# Substitutions in a nanobody designed against ribosomal protein eS24

A phenylalanine on a loop stood out in a site otherwise formed mostly by β-strands. It belonged to the target, small ribosomal subunit protein eS24 from Nitrososphaerota, and the binder was a nanobody of 124 residues. All structures and binding outcomes described here came from computational prediction, and none was measured.

Target sequence: MGIKMLEKLSESRNDVIGRSELILVADVDGGTPSRGETIKAVSELLKIDTNRLALVRIKPSFGSSKTLINVRVYDTPEALLIFEPRYRLIRQGLLEPKKEKGRAAS

Starting nanobody: QVQLQESGGGLVQAGGSLRLSCAASGRTSSIAMYGWFRQAPGKEREFVAAIIVRNGKTYDADSVKGRFAISRDNAKNTVYLQMNSLKPEDTAVYYCAAVVVYSGYGVLEVDEYWGQGTQVTVSS

Structure prediction before any mutation:
């Protein structure tokens, strides 16, 4: 079970903030892969550390026969920390939840 | 937006061949992947074959491997499904589909478009 194929479908560059946005297609055994499994596979394909990757979306496509992955690749880990929304950084384990005024935990 | 139109379906004897065509129009430069699917009466739609525009790699369902081949004519914005050694079990409506990727305000967006289908009937 897992990702059997991972290919780049499209790439778009944003030089202003130093990132590339990619659409990848995957062939997957046993349903949609976990976000952790997906990030690891993307890191291996691109030979880029996970601290430079943001997983924007995983969705089934072609009637669920393929899985599409929208990922952002930042030039530096610092750029990722600056430009990605806090919730995504927390979900990827790149930022620990903090308590702010009036919030419980996140 | 993208429009897809299938053609080339029809009645064929078992063991015969057909070639389906799918003509794409509209924002065709944004198409990143094409696929062929089929649906027999009373069954779920199933994947047949796909081709990635960027690198030309193809993928086939096991049920048609060695018998069907997807290909693309870049100049005509057309994909084909060559169907050989046809069996009655291949009888279905065949659909063309496309995954479209385009940029809106610096963010990539993904859409999926389907054709209306073309009937293939394989007689014994």
């Amino acid at each position: 079970m897992g990702i059997k194929m991972l290919e780049k479908l499209s790439e778009s560059r944003n030089d202003v903030i130093g990132r590339s946005e990619l659409i990848l297609v995957a062939d997957v055994d046993g349903g949609t892969p976990s976000r952790g499994e997906t990030i690891k596979a993307v890191s291996e394909l691109l030979k880029i550390d996970t601290n430079r990757l943001a997983l924007v979306r995983i969705k089934p496509s072609f009637g669920s026969s393929k899985t599409l992955i929208n990922v952002r690749v930042y030039d530096t880990p610092e750029a990722l920390l600056i430009f990605e929304p806090r919730y995504r950084l927390i979900r990827q384990g790149l930022l620990e939840p903090k308590k702010e005024k009036g919030r419980a935990a996140s | 937006q993208v429009q897809l139109q299938e053609s080339g379906g029809g009645l064929v004897q078992a063991g015969g061949s057909l070639r389906l065509s799918c003509a794409a129009s509209g924002r065709t430069s944004s198409i990143a992947m094409y696929g062929w699917f089929r649906q027999a009466p009373g069954k779920e739609r199933e994947f047949v074959a796909a081709i990635i525009v960027r690198n030309g790699k193809t993928y086939d369902a096991d049920s048609v491997k060695g018998r069907f081949a997807i290909s693309r004519d870049n100049a005509k914005n057309t994909v084909y499904l060559q169907m050989n050694s046809l069996k009655p079990e291949d009888t279905a409506v065949y659909y063309c589909a496309a995954v479209v990727v385009y940029s809106g305000y610096g963010v990539l967006e993904v859409d999926e478009y389907w054709g209306q289908g073309t009937q293939v009937t394989v007689s014994s």

Residues were numbered sequentially along each chain, without an antibody numbering scheme. Each mutant was built on the current lead, the best design up to that point, and compared with it.

## 1. G35T+A50G

Grafting G35T+A50G onto the starting nanobody loosened its predicted grip on the target. Binder Gly35 in CDR1 and Ala50 in CDR2 had both grazed target Phe62. Thr35 rested against that ring and binder Val99 reached target Leu68, but Gly50 had no lasting contact. Threonine may have crowded the ring, or the alanine methyl may have been missed, but the effects were not separated. Neither substitution was kept.

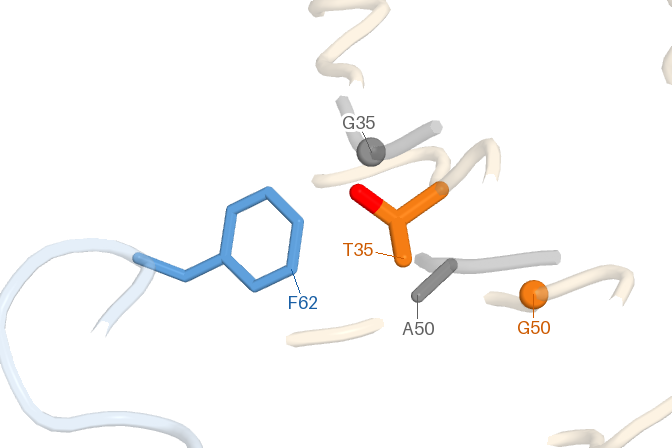
G35T+A50G beside target Phe62, with old side chains in gray, new ones in orange and the target in blue. Here and below, any dashes link polar atoms that lie close in one sampled model; the description keeps to bonds found in a majority of the models.

## 2. E112R

Relative to the current lead, E112R was predicted to strongly disfavor complex formation. Binder Glu112 in CDR3 had hydrogen-bonded to target Ser61 and the backbone of Phe62. The mutant could not be placed reliably on the target, so its contacts were unknown. A carboxylate accepts hydrogen bonds, whereas arginine is a longer, positively charged donor, which suggested that an anchor to the target loop had been lost. Glu112 was retained.

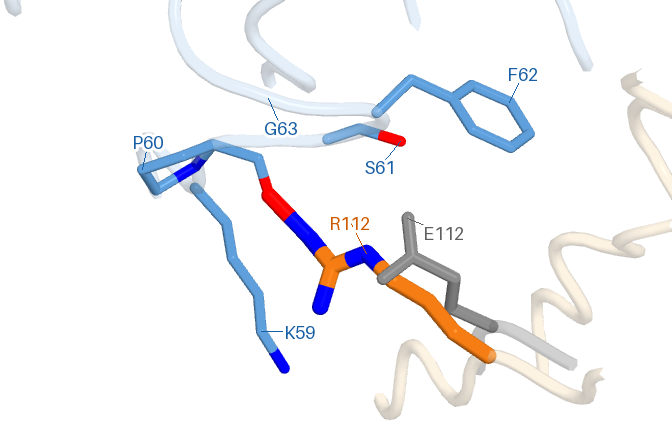
E112R near target Lys59, Pro60, Ser61, Phe62 and Gly63.

## 3. I52N

I52N, compared with the current lead, was predicted to reduce affinity. Binder Ile52 in CDR2 had lain against target Glu7 and Leu9. Asn52 still touched Leu9 and formed hydrogen bonds to target Glu7 and the backbone of Lys8. An amide must shed water to make such bonds, and they probably did not repay both that cost and the loss of a nonpolar side chain. Ile52 stayed.

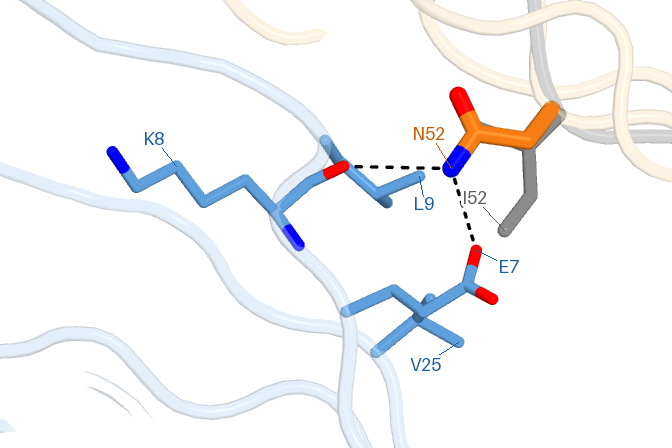
I52N with target Glu7, Lys8, Leu9 and Val25.

## 4. V101L

With V101L, the binder was predicted to hold the target less firmly. Binder Val101 in CDR3 had fitted against target Ser10 and Ile23, whereas leucine met only Ile23. Binder Leu108 also lost its packing against target Ser12 and Glu21, as did binder Val110 against Ile23, although binder Arg54 gained a salt bridge to target Glu11. The longer side chain apparently disturbed the seating of CDR3, and it was not kept.

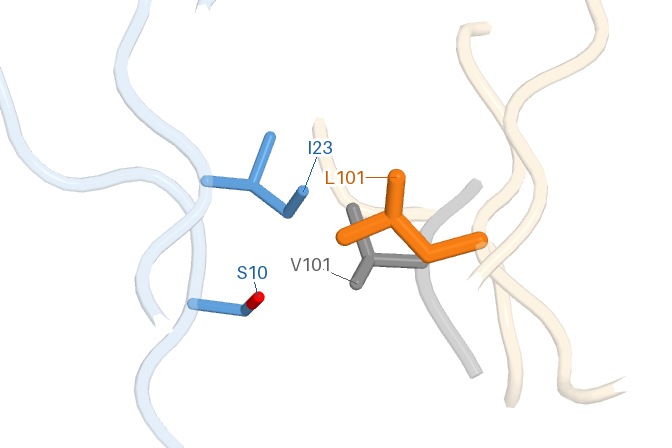
V101L next to target Ser10 and Ile23.

## 5. Y34S+Y59F

Grafting Y34S+Y59F onto the current lead improved its computed grip. Binder position 34 in CDR1 only brushed target Phe62, before and after. In CDR2, Phe59 lacked the hydroxyl through which Tyr59 had bonded to target Glu7, but it stayed against target Met5 and also reached Lys66. Binder Ala50 settled onto target Phe62, and binder Leu108 onto target Ser10. Closer packing may have outweighed the lost hydrogen bond, though neither substitution could be credited alone. Both were carried forward.

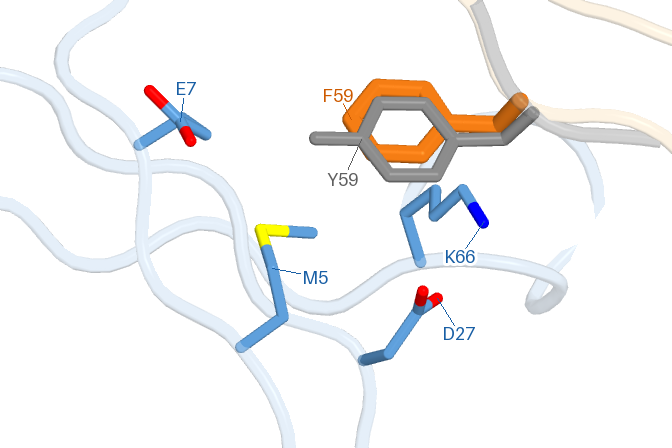
Y59F among target Met5, Glu7, Asp27 and Lys66.

## 6. V107G

Relative to the current lead, V107G seemed to favor complex formation in the prediction. Binder Val107 in CDR3 had made only marginal contact with target Arg19, Glu21 and Arg72, and Gly107 merely skimmed Glu21. The backbone of neighboring Gly106, however, gained a hydrogen bond to target Arg72. Binder Val110 regained contact with target Leu68, while binder Leu108 left target Ser10. The flexibility of glycine plausibly let the loop sit closer to the sheet. This mutant became the current lead.

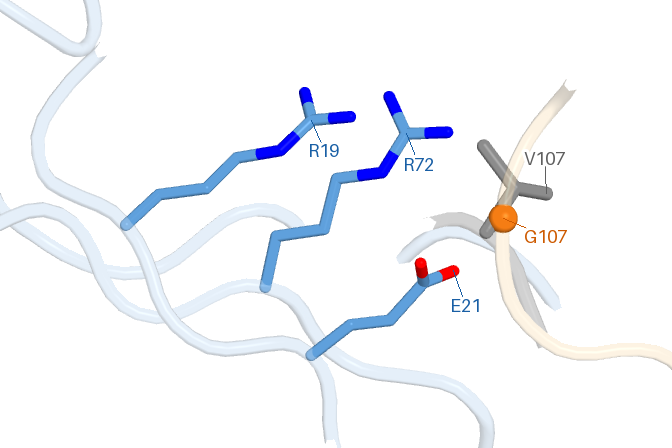
V107G with target Arg19, Glu21 and Arg72.

## 7. V99Q

V99Q, compared with the current lead, was predicted to preserve affinity. Binder Val99 in CDR3 had leaned on target Phe62, and glutamine kept that contact while adding a hydrogen bond to target Ser61. The new bond may have just offset the cost of bringing a polar group into the interface. The substitution was not adopted.

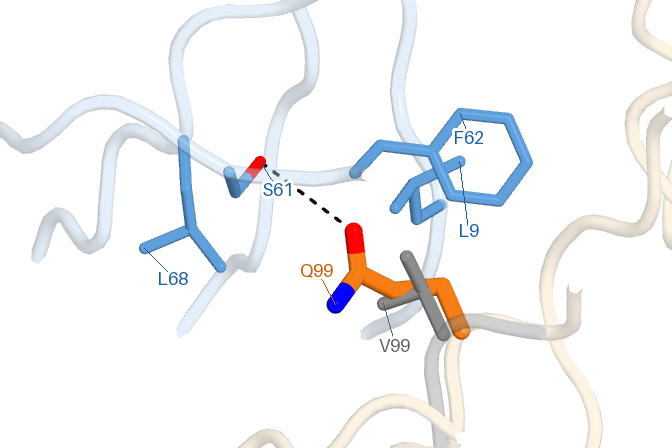
V99Q amid target Leu9, Ser61, Phe62 and Leu68.

## 8. G106S

With G106S, the binder was expected to hold the target about as firmly as before. Glycine and serine at this CDR3 position made the same backbone hydrogen bond to target Arg72. Because the contact ran through the main chain, a small side chain probably had little to add or disrupt. Gly106 remained.

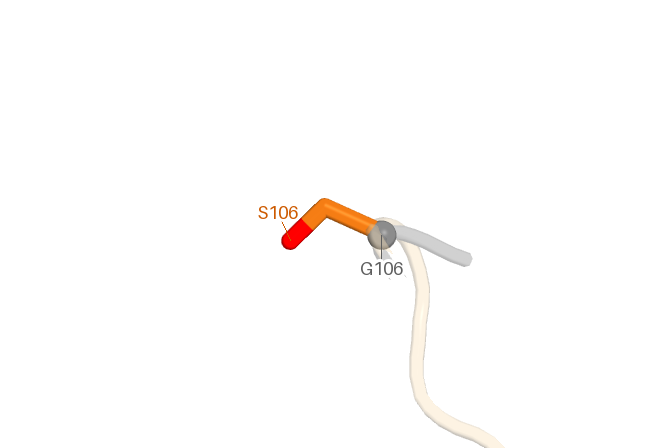
G106S, with no target residue near enough to be drawn.

## 9. A98M

Grafting A98M onto the current lead left its modelled grip essentially unchanged. Binder Ala98 in CDR3 had scarcely reached target Phe62, and the much longer methionine did no more. Although binder residues 97 and 99 both lay against that ring, the side chain between them probably pointed elsewhere. Ala98 was kept.

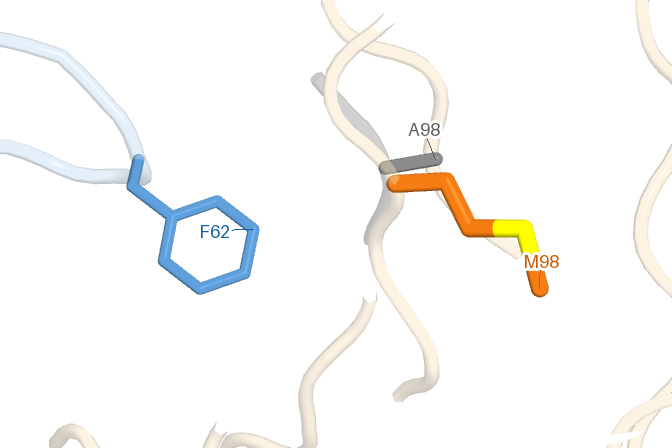
A98M near target Phe62.

## 10. F59E

Relative to the current lead, F59E seemed to leave predicted complex formation unaffected. In the current lead, binder Phe59 in CDR2 rested on target Met5. Glutamate exchanged this contact for a salt bridge to target Lys66, but also came near the negative charge of target Asp27. The attraction may have been cancelled by that repulsion and the lost packing. Phe59 stayed.

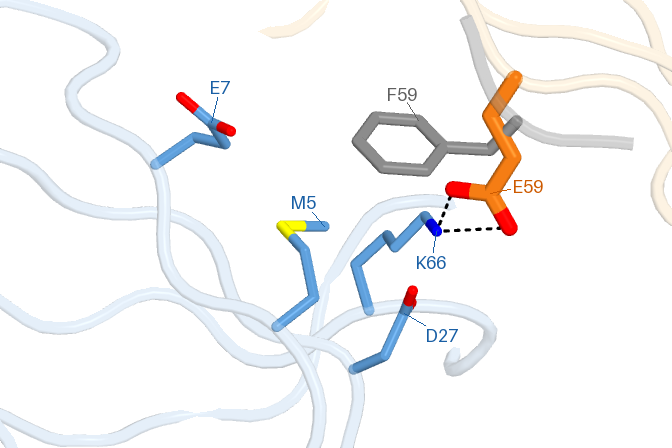
F59E with target Met5, Glu7, Asp27 and Lys66.

## 11. L108P

L108P, compared with the current lead, was predicted to maintain affinity. Binder Leu108 in CDR3 had covered target Ser12, Glu21 and Ile23, with a backbone hydrogen bond to Glu21. Proline still met Glu21 and Ile23, and the backbone bond shifted to target Asn70. Elsewhere, binder Arg54 formed a salt bridge with target Glu11, and binder Val101 lost target Ser10. These changes appeared to balance, and the current lead stood.

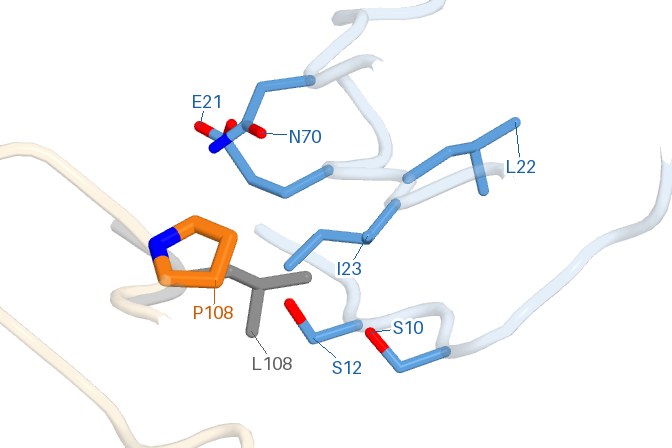
L108P facing target Ser12, Glu21, Ile23 and Asn70.

## 12. L108R+E112L

With L108R+E112L, both in CDR3, the binder was predicted to hold the target far less firmly. Arg108 lost target Ile23 but still lay against Ser12 and Glu21, with backbone bonds to Glu21 and Asn70. Leu112 touched target Ser61 and Phe62 without the hydrogen bonds that glutamate had made. Around the same loop, binder framework residues Phe37 and Phe47 lost target Ser65, and binder Ala97 lost Phe62.

New packing of binder Phe59 on target Val25 and binder Val99 on target Leu68 did not compensate, nor did a salt bridge from binder Glu109 to target Arg57. Given the outcome of E112R, removal of Glu112 was the likelier cause, but neither substitution was tested alone. The pair was discarded.

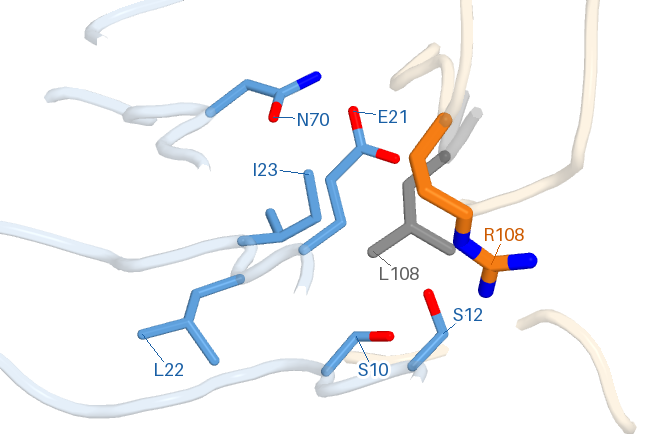
L108R beside target Ser12, Glu21, Ile23 and Asn70.

## 13. V101P

Grafting V101P onto the current lead weakened its computed grip. Where binder Val101 had sat against target Ser10 and Ile23, proline hardly reached either. Binder Leu108 lost target Ser12, although binder Glu109 gained a salt bridge to target Arg57. Together with V101L, this suggested that the compact, branched shape of valine suited this spot and helped position the rest of CDR3. Val101 was retained.

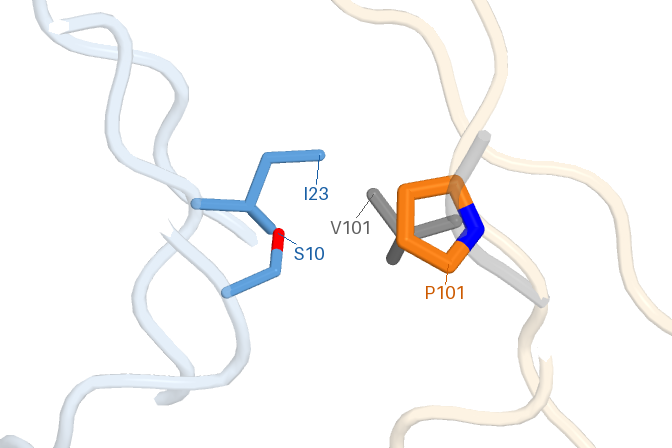
V101P with target Ser10 and Ile23.

## 14. G107S

Relative to the current lead, G107S was predicted to have little effect on complex formation. Serine turned the glancing contact of binder Gly107 with target Glu21 into a hydrogen bond, perhaps too exposed to water to matter. Since serine did about as well as glycine, the earlier gain at this CDR3 position may have come from removing the branched valine more than from any property unique to glycine. Gly107 stayed.

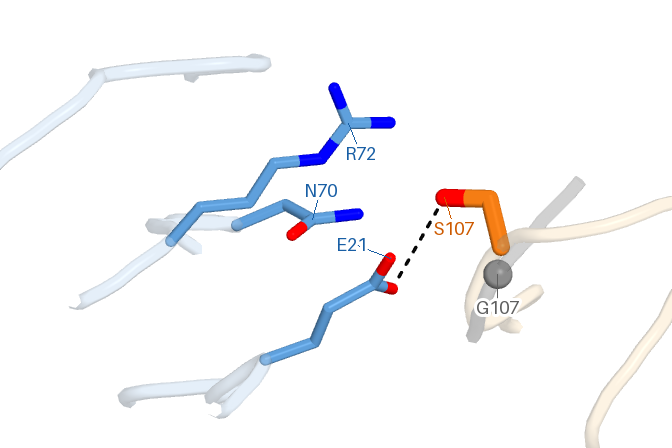
G107S near target Glu21, Asn70 and Arg72.

## 15. S103T

S103T, compared with the current lead, was predicted to leave affinity about the same. Neither serine nor threonine at this CDR3 position made a persistent contact with the target, so the extra methyl group presumably had nothing to engage. The substitution was not carried forward.

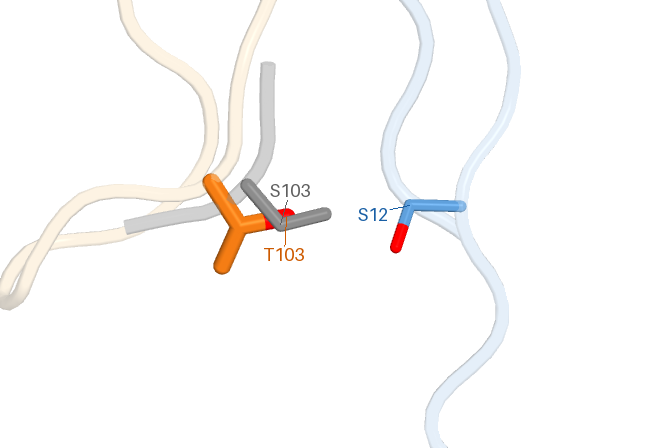
S103T with target Ser12.

## 16. L108D

With L108D, the modelled binder held the target about as firmly as the current lead did. Aspartate gave up the packing of leucine against target Ser12, Glu21 and Ile23 and approached the like charge of Glu21. In return, it hydrogen-bonded to Ser12 and made backbone bonds to target Glu21 and Asn70. The similar outcomes for leucine, proline and aspartate implied that this CDR3 position relied largely on its main chain. Leu108 remained.

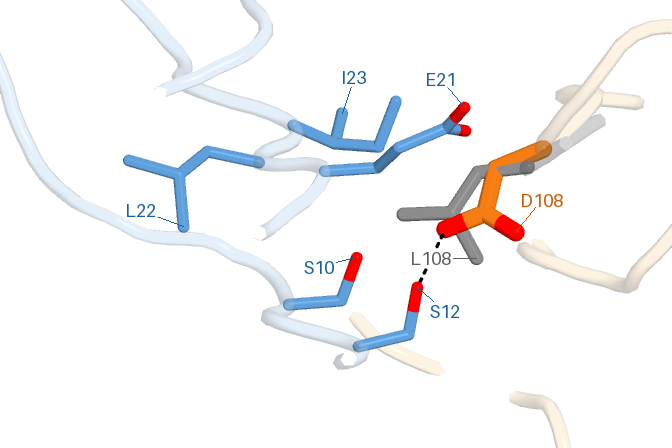
L108D among target Ser10, Ser12, Glu21, Leu22 and Ile23.

## 17. V110W

Grafting V110W onto the current lead tightened its predicted grip. Binder Val110 in CDR3 had contacted target Ile23 and Leu68. Tryptophan kept both contacts, extended to target Arg57 and hydrogen-bonded to target Ser61. An indole combines a broad nonpolar face with an NH donor, which probably suited a hydrophobic patch bordered by polar residues. This mutant became the current lead.

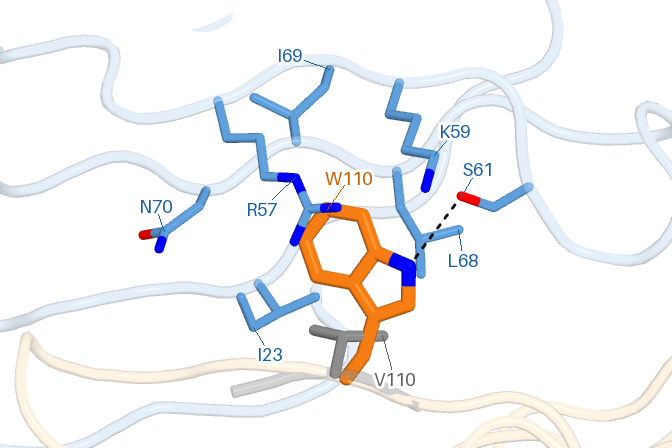
V110W with target Ile23, Arg57, Ser61 and Leu68.

## 18. S34R

Relative to the current lead, S34R seemed to leave computed complex formation unchanged. Like serine, arginine at this CDR1 position made only slight contact with target Phe62. Its added length and charge found no partner, suggesting that the side chain lay largely outside the interface. Ser34 was kept.

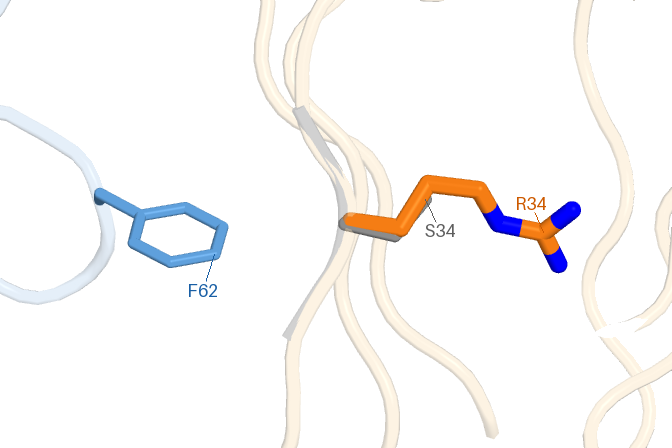
S34R beside target Phe62.

## The final design and what the target favored

The best design overall carried Y34S+Y59F+V107G+V110W. It was predicted to bind far better than the starting nanobody, and its interface was modelled with confidence.

Final sequence: QVQLQESGGGLVQAGGSLRLSCAASGRTSSIAMSGWFRQAPGKEREFVAAIIVRNGKTFDADSVKGRFAISRDNAKNTVYLQMNSLKPEDTAVYYCAAVVVYSGYGGLEWDEYWGQGTQVTVSS

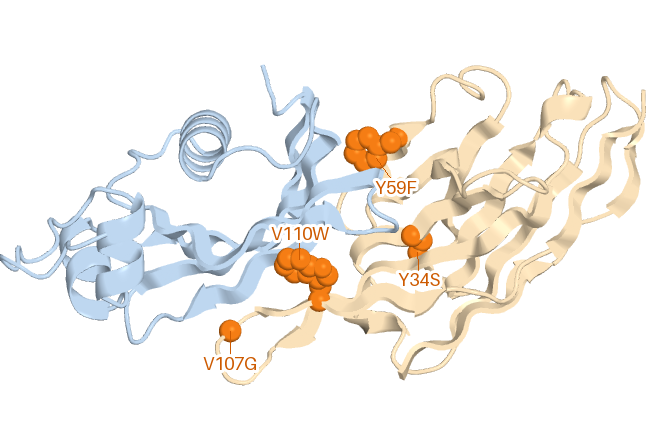
The whole final complex, with the target in pale blue, the binder in pale orange and the side chains that differ from the start as orange spheres.

The predictions favored a binder that surrounded target Phe62 with nonpolar side chains, here Met33, Phe37, Ala50, Ala97 and Val99, and offered its backbone a hydrogen-bond acceptor, here Glu112. Along the strands, they favored binder Ile52 against target Glu7 and Leu9, the compact binder Val101 against target Ser10 and Ile23, and the broad binder Trp110 across target Ile23, Arg57 and Leu68. Binder Asn55 and Lys57 supplied polar partners for target Glu7, although neither was varied.

A small residue at binder position 107 was preferred, probably because it let the CDR3 backbone bond to target Arg72, alongside its bonds to Glu21 and Asn70. Binder positions 34, 59, 98, 99, 103, 106 and 108 accepted alternatives with little predicted change, and an extra hydrogen bond or salt bridge was often no advantage. The predictions argued against G35T+A50G, asparagine at binder position 52, leucine or proline at 101 and, most strongly, mutants that gave up Glu112.